# Mutating a nanobody against a TrfB repressor domain protein

The target is a TrfB transcriptional repressor protein domain-containing protein from Gammaproteobacteria.

Target sequence: MDILMARFNGVMKNGKDVPMDADDFDMLIQKVDRLTLKSLYAVRLVLVEKMNREDASDKTGLSMKGMQLALSKVARVRMGVRDDWIEVNTWAPPEMAAEFMRKLQEIE

Starting nanobody, numbered sequentially along the chain: QVQLQESGGGLVQPGGSLRLSCAASGFLGYVKTMGWFRQAPGKEREFVAASRIFSGRTNYADSVKGRFTISTDNAKNTVYLQMNSLNSGDTAVYYCAALVLLGAPVDTEDNYDYWGQGTQVTVSS

In silico complex, binder last:
């Protein structure tokens, strides 16, 4: 699994959001910058309580677009991606891609 | 990216003990959990134990709780599995695995991104 390929759609496997341990979630939200209370509640319902996105959207009033954005923001922190990093999704020669990945490994 | 190498397996008598080691190298800054799984002949690979690097919290399969202890030595990038009171049901290939997604269920092998080659543990009289 490449860290560059996973982040846009949230963290999903088999078409479902990968859930999150409650204690880890509570620690993580201290690192996620300035989500609204509605968004935090909605994300918690999906990740900790394992509610599907549609039901969580209905329960909280957060739109499906807002849900996707909030889950994406949480996903970046779950994967350790810094706020100033960008997603790169493109085709490249194999040797160039390998060198790029080696350079990423050098970052703390 | 992350390479895992298990060691410490072998043949042991019932009631005996072994300590498995897993040396990790490569891009370790993204690793959030280290886990141990095992696979007996003809069975599916099953969860044994995990240690969450961020919180220090550990999880164990019911079948090994109280007998096995997972620990880490961060200075050596090594995770250990101390196995005590071994019985024939513990005979398996033991795998070390690394999980990069914070908070993912640790007992689900599909969530683990990197795997070692395995080390054989055989418990026989």
């Amino acid at each position: 699994m490449d860290i560059l390929m996973a982040r846009f759609n949230g963290v999903m496997k088999n078409g479902k959001d990968v859930p999150m341990d409650a204690d880890d979630f509570d620690m993580l939200i201290q690192k996620v910058d300035r989500l609204t209370l509605k968004s935090l509640y909605a994300v918690r319902l999906v990740l900790v309580e394992k509610m599907n996105r549609e039901d969580a959207s209905d329960k909280t009033g957060l739109s499906m677009k807002g849900m996707q954005l909030a889950l994406s923001k949480v996903a970046r922190v779950r994967m350790g991606v810094r706020d100033d990093w960008i997603e790169v999704n493109t085709w490249a020669p194999p040797e160039m891609a390998a060198e790029f990945m080696r350079k990423l490994q050098e970052i703390e | 990216q992350v390479q895992l190498q298990e060691s410490g397996g072998g043949l042991v008598q019932p009631g005996g003990s072994l300590r498995l080691s897993c040396a990790a190298s490569g891009f370790l800054g993204y690793v959030k959990t280290m886990g141990w799984f095992r696979q007996a002949p003809g069975k599916e690979r099953e969860f044994v134990a995990a240690s969450r690097i961020f919180s220090g919290r550990t999880n164990y399969a019911d079948s090994v709780k109280g007998r096995f202890t997972i620990s880490t030595d961060n200075a050596k990038n090594t995770v250990y599995l101390q196995m005590n009171s071994l019985n024939s049901g513990d005979t398996a290939v033991y795998y070390c695995a690394a999980l990069v997604l914070l908070g993912a269920p640790v007992d689900t092998e599909d969530n683990y991104d990197y795997w070692g080659q395995g080390t054989q543990v055989t418990v026989s009289s």

Every structure and outcome here is computed, and none comes from a binding experiment.

## F54R+D110E+D113N

The variant F54R+D110E+D113N scores below the starting design. It replaces an aromatic residue in CDR2 with arginine and alters two CDR3 aspartates. Neither nanobody has a reliably modelled position on the target, so contacts cannot explain the drop. The starting design remains the current lead.

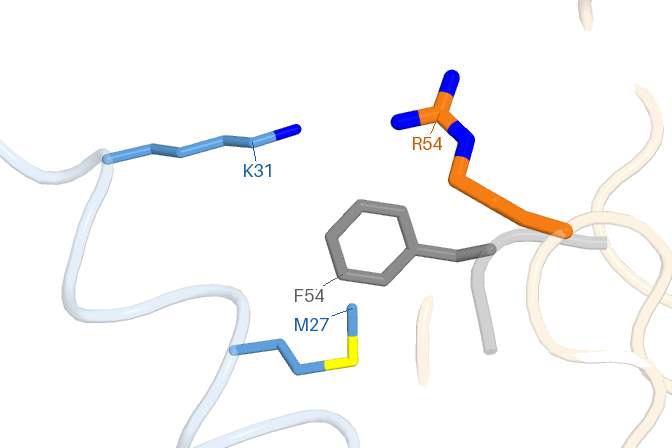
F54R near target M27 and K31, with the old side chain in gray, the new one in orange and target residues in blue. In every panel, a dashed line is a polar contact in that particular model; a bond that most other predictions lack is treated as absent in the text.

## F54R+T108V+N111L

With F54R+T108V+N111L, predicted binding is improved. The nanobody now settles into a defined pose, where R54 forms a salt bridge with target D24 and rests against M27. In CDR3, L111 lies against target K13 and V18, while V108 makes no consistent contact.

Arginine suits an acid beside a methionine, offering a charged tip on a long, greasy stem. Leucine likewise suits valine and the hydrocarbon part of lysine. The gain cannot be assigned to any one mutation, and all three enter the current lead.

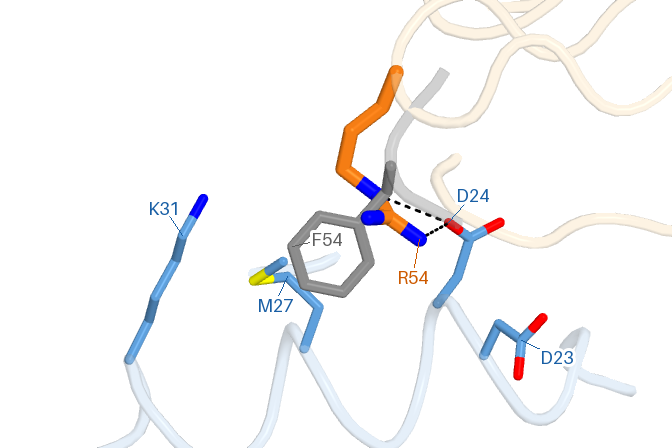
F54R with target D23, D24, M27 and K31.

## T33A

T33A, in CDR1, outperforms the current lead in silico and is kept. Neither threonine nor alanine steadily touches the target, but binder R52 in CDR2 gains a salt bridge with target D21. The smaller side chain may let the neighboring loop sit more favorably, an indirect effect.

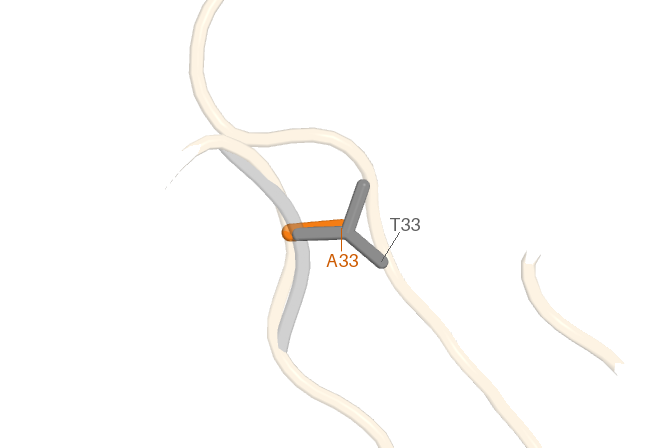
T33A with the old binder laid onto the new pose and no target residue close enough to draw.

## Y30L+L102K+L111K

Predicted binding is sharply reduced by Y30L+L102K+L111K, and the variant is dropped. The pose becomes uncertain.

In the current lead, Y30 in CDR1 has no stable contact and L111 touches target V18. L102, in CDR3, nestles among target M20, D24, M27, L28 and R78, with its backbone hydrogen-bonded to R78. Lysines at 102 and 111 would bring positive charge to largely nonpolar spots near target R78 and K13. That is a plausible cost, though the mutations are not separated.

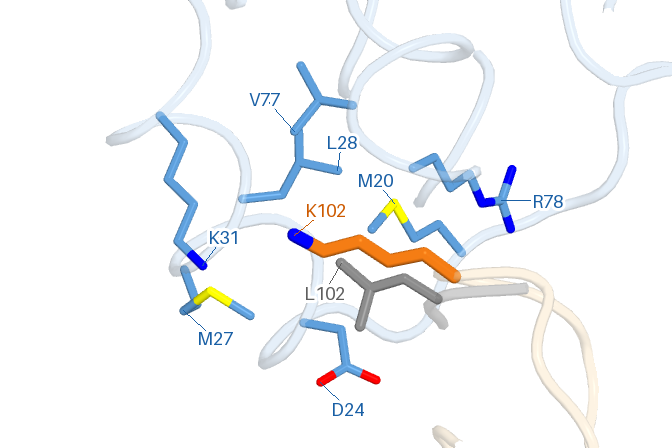
L102K laid onto the earlier design's pose, near target M20, D24, M27, L28 and R78.

## D113N

On its own, D113N is computed to be strongly unfavorable, so the current lead stands. This CDR3 aspartate has no lasting contact with the target, yet swapping it for a neutral amide leaves the complex without a dependable pose. The contacts do not explain why.

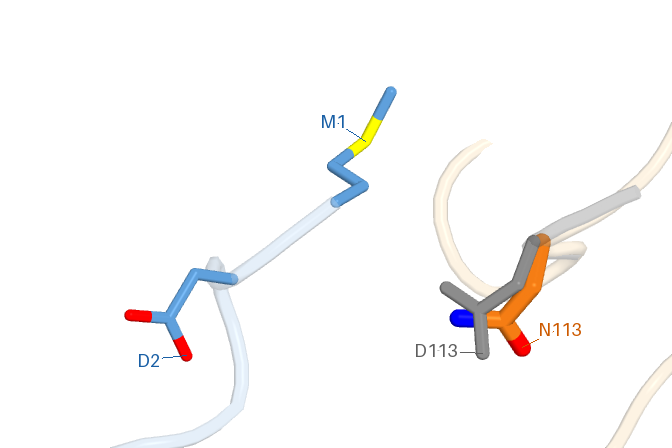
D113N with target M1 and D2.

## R52K+A104R+P105F

R52K+A104R+P105F scores far below the current lead and is set aside. No clear binding mode survives.

Binder R52 bridges target D21 and D24, and lysine keeps the charge but lacks the broad guanidinium group suited to reaching both. In CDR3, A104 grazes target V18, P19 and R78, while P105 leans on P19. Bulky replacements could crowd this stretch, and removing proline could loosen the loop. Any of these changes may be responsible.

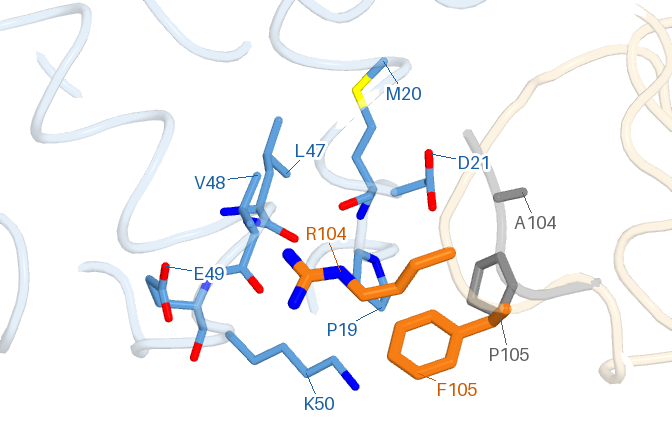
A104R and P105F laid onto the earlier design's pose, near target P19, M20, D21 and L47 through K50.

## Y30R+L102I+A104Y

The combination Y30R+L102I+A104Y underperforms badly in silico and is not retained. Its placement on the target is unresolved. Y30 has no steady contact to lose, so suspicion falls on CDR3: isoleucine reshapes the side chain lying among target M20, M27 and L28, and tyrosine adds a large ring where A104 only brushes the surface.

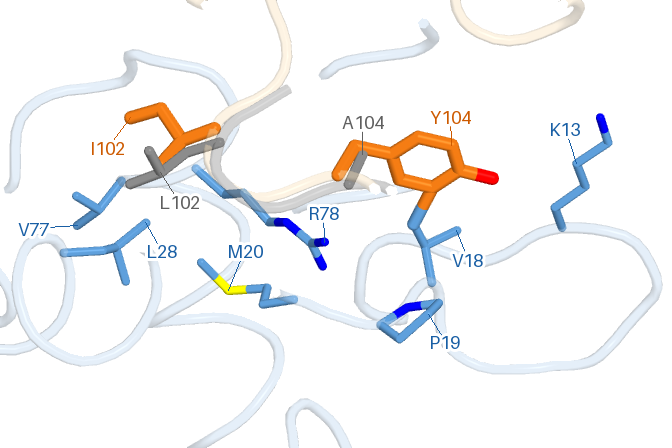
L102I and A104Y with target V18, P19, M20, L28 and R78.

## L101G+D110E+L111N

For L101G+D110E+L111N, predicted binding is greatly reduced, and the current lead is unchanged. The model cannot place this variant with confidence.

All three CDR3 positions touch the target in the current lead: L101 packs against V11 and R78, D110 pairs with K13, and L111 meets V18. Glycine removes one hydrophobic side chain, asparagine makes another polar, and glutamate extends the acid's reach. Lost nonpolar packing is a reasonable but unproven explanation.

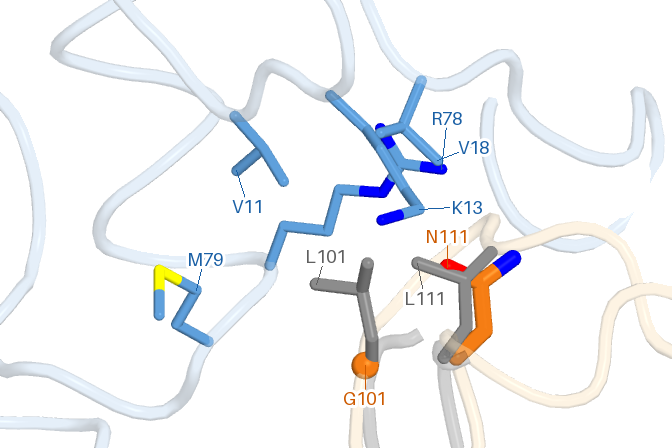
L101G and L111N laid onto the earlier design's pose, near target V11, K13, V18, R78 and M79.

## L102I

L102I alone scores far below the current lead and is rejected. Isoleucine preserves the backbone hydrogen bonds to target R78 and the packing against L28 and R78, but loses M20, D24 and M27. Binder R52 also loses its salt bridge with target D21.

Leucine and isoleucine are the same size, but isoleucine branches closer to the backbone. This pocket apparently needs leucine's shape as well as its hydrophobicity.

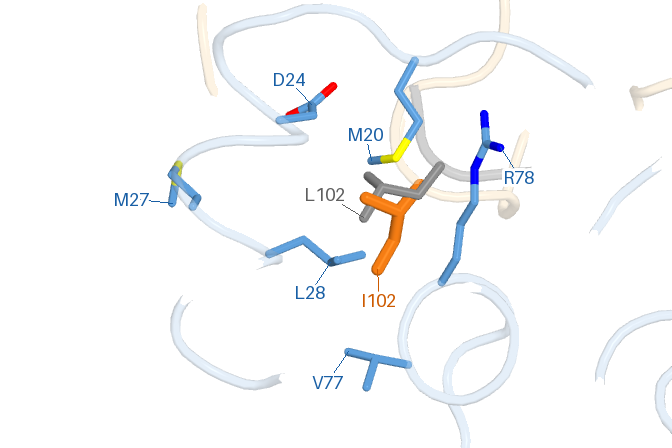
L102I among target M20, D24, M27, L28 and R78.

## Y30G+I53T+D113N

Y30G+I53T+D113N is computed to be highly unfavorable and goes no further. The pose is no longer well defined, although none of the replaced residues, including I53 in CDR2, consistently touches the target. Contacts offer no explanation, but D113N alone already causes a large drop on this same background.

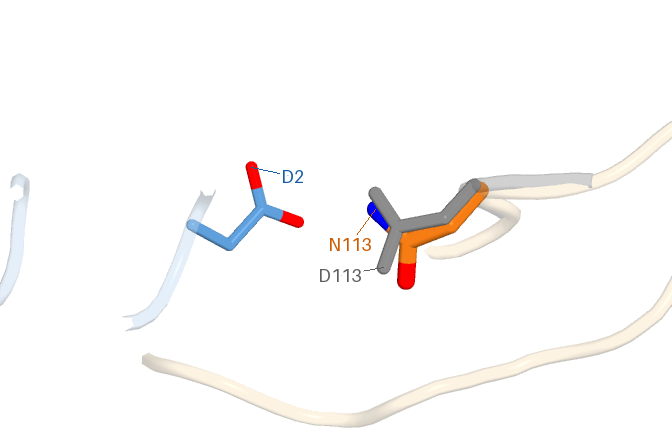
D113N laid onto the earlier design's pose, near target D2.

## F27K+A104G+D113N

Predicted binding is improved with F27K+A104G+D113N, which becomes the current lead. In CDR1, F27 has no regular target contact, whereas K27 lightly touches target Q105, E106 and E108, an acidic stretch that should suit lysine. G104 still skims target P19 and R78 but leaves V18, against which binder P105 now packs. N113 stays out of steady contact.

Added charge complementarity or a more pliable CDR3 could account for the gain. Either way, D113N shows that a mutation that is costly alone can be part of a favorable combination.

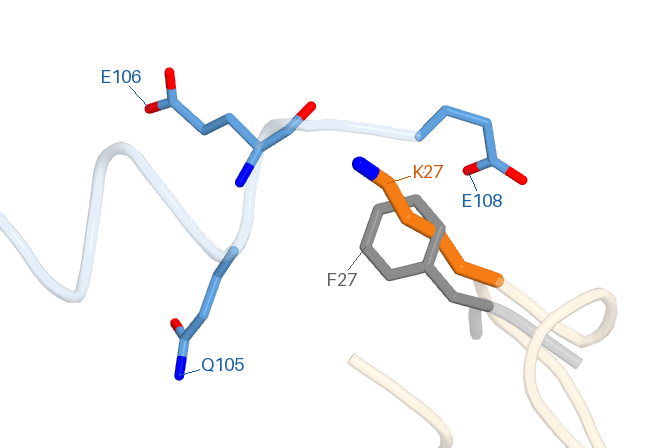
F27K with target Q105, E106 and E108.

## L111E

L111E falls far below the current lead in silico and is discarded. Leucine only brushes target K13 and V18, while glutamate packs against K13 and forms a salt bridge with it. However, binder D110 loses its own salt bridge to K13, gaining a hydrogen bond from its backbone instead. Binder R54 also ends up near the like-charged target K31.

The new acid seems to take over an existing partner while giving up the nonpolar touch on V18. A new salt bridge need not be a net gain.

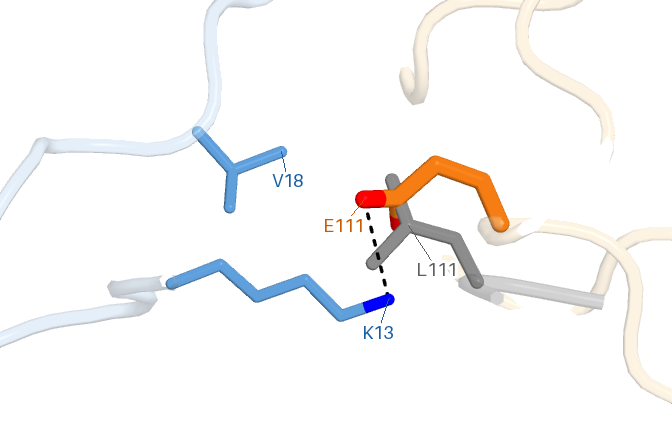
L111E beside target K13 and V18.

## Y30K+V100L+D110E

Y30K+V100L+D110E outperforms the current lead in silico and takes its place. Binder position 30 trades a faint contact with target E108 for one with G80. In CDR3, L100 grazes target R78 just as valine does. E110 still packs against target K13 but lacks the aspartate's salt bridge.

These contacts do not account for the gain, though they suggest that the charge pair with K13 is dispensable here.

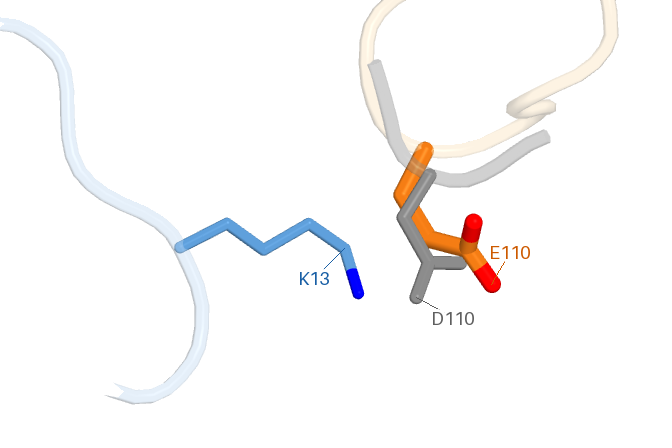
D110E beside target K13.

## L102I

On the updated background, L102I is computed to be unfavorable, and leucine stays. Isoleucine again holds on to target L28, R78 and the backbone hydrogen bonds while losing M20, D24 and M27. Binder P105 gains packing against target P19, which evidently does not compensate. The penalty is smaller than before, but the repeated pattern points to side-chain shape.

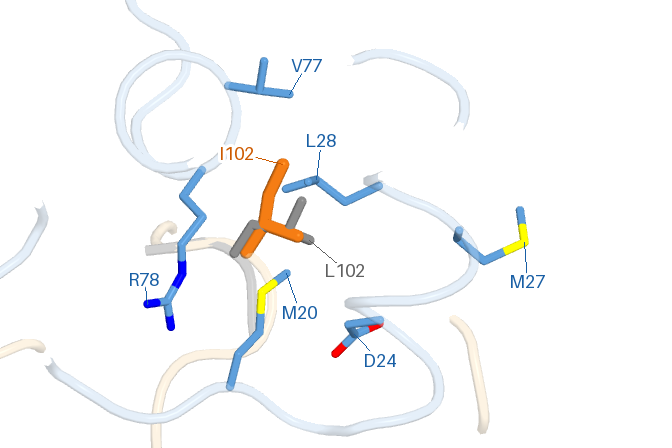
L102I with target M20, D24, M27, L28 and R78.

## L101D

Predicted binding is strongly reduced by L101D, which is not adopted. Leucine packs against target V11 and R78, and with aspartate no convincing pose remains. An acid beside arginine might look attractive, but this position probably uses the arginine's hydrocarbon stem as a packing surface, together with the valine. A short, charged side chain would serve that role poorly.

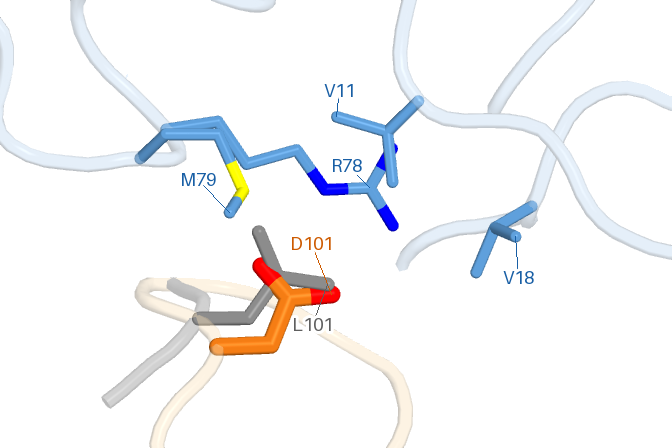
L101D near target V11, V18, R78 and M79.

## R54W+L100I+P105V

R54W+L100I+P105V scores well below the current lead, a large drop that rules it out. The nanobody loses its defined position.

Binder R54 hydrogen-bonds to the backbone of target D23, pairs with D24 and lies against M27. Tryptophan could cover the methionine but cannot form the salt bridge. The other mutations alter L100, which skims target R78, and P105, which packs against V18, so the loss cannot be pinned on tryptophan alone.

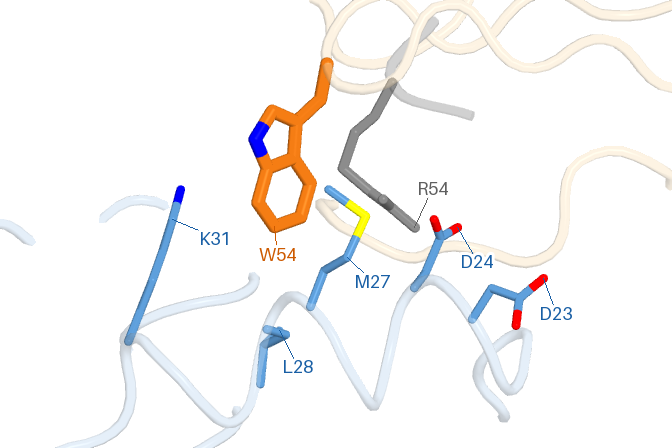
R54W with target D23, D24, M27, L28 and K31.

## K30Q+L102V+L111Q

K30Q+L102V+L111Q underperforms by a wide margin in silico and is left behind. Q30 loses the light touch on target G80, while Q111 packs against V18 but leaves K13. Binder V108 also loses K13, and P105 gains target P19.

V102 behaves like isoleucine, retaining target L28, R78 and the backbone hydrogen bonds but losing M20, D24 and M27. Both side chains branch near the backbone, making poor pocket filling a likely contributor.

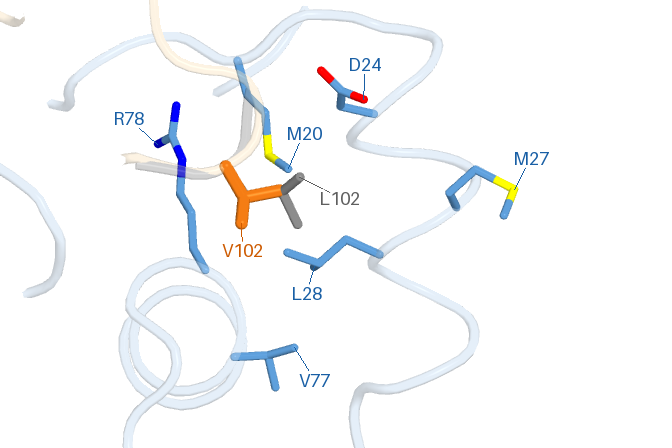
L102V among target M20, D24, M27, L28 and R78.

## The final design

The best design overall is the Y30K+V100L+D110E variant, which carries F27K+Y30K+T33A+F54R+V100L+A104G+T108V+D110E+N111L+D113N relative to the start. It scores far above the starting nanobody, and its interface is predicted with moderate confidence.

Final sequence: QVQLQESGGGLVQPGGSLRLSCAASGKLGKVKAMGWFRQAPGKEREFVAASRIRSGRTNYADSVKGRFTISTDNAKNTVYLQMNSLNSGDTAVYYCAALLLLGGPVDVEELYNYWGQGTQVTVSS

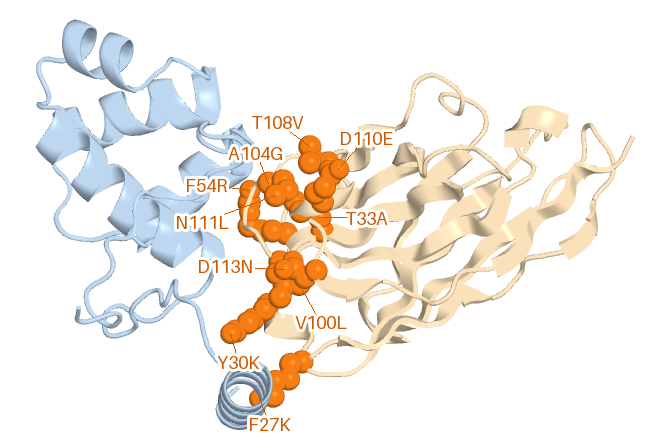
The final complex, with the target in pale blue, the binder in pale orange and side chains that differ from the start as orange spheres.

## What this target wants from a binder

The predictions favor a positively charged CDR2 facing the target's acidic patch. Binder R52 pairs with target D21 and D24, R54 with D24, and the never-mutated R57 with D21 and D23. Variants replacing R52 or R54 fare poorly, though each includes other mutations.

In CDR3, the clearest predicted preferences are leucine at 101, against target V11 and R78, and leucine at 102, among target M20, D24, M27, L28 and R78. Backbone hydrogen bonds secure this loop, from binder L102 to target R78 and from G103 to target D21 and D24. Beyond them, the models favor a small residue at 104, proline at 105 against target V18, and leucine at 111. Binder V108 and E110 pack against target K13 without needing a salt bridge.

The predictions argue against an acid at 101 or 111, against isoleucine and probably valine at 102, and more tentatively against bulk at 104. Positions without steady contact, such as 33 and 113, also shift the computed outcome, so changes there need to be judged in the full sequence that will carry them.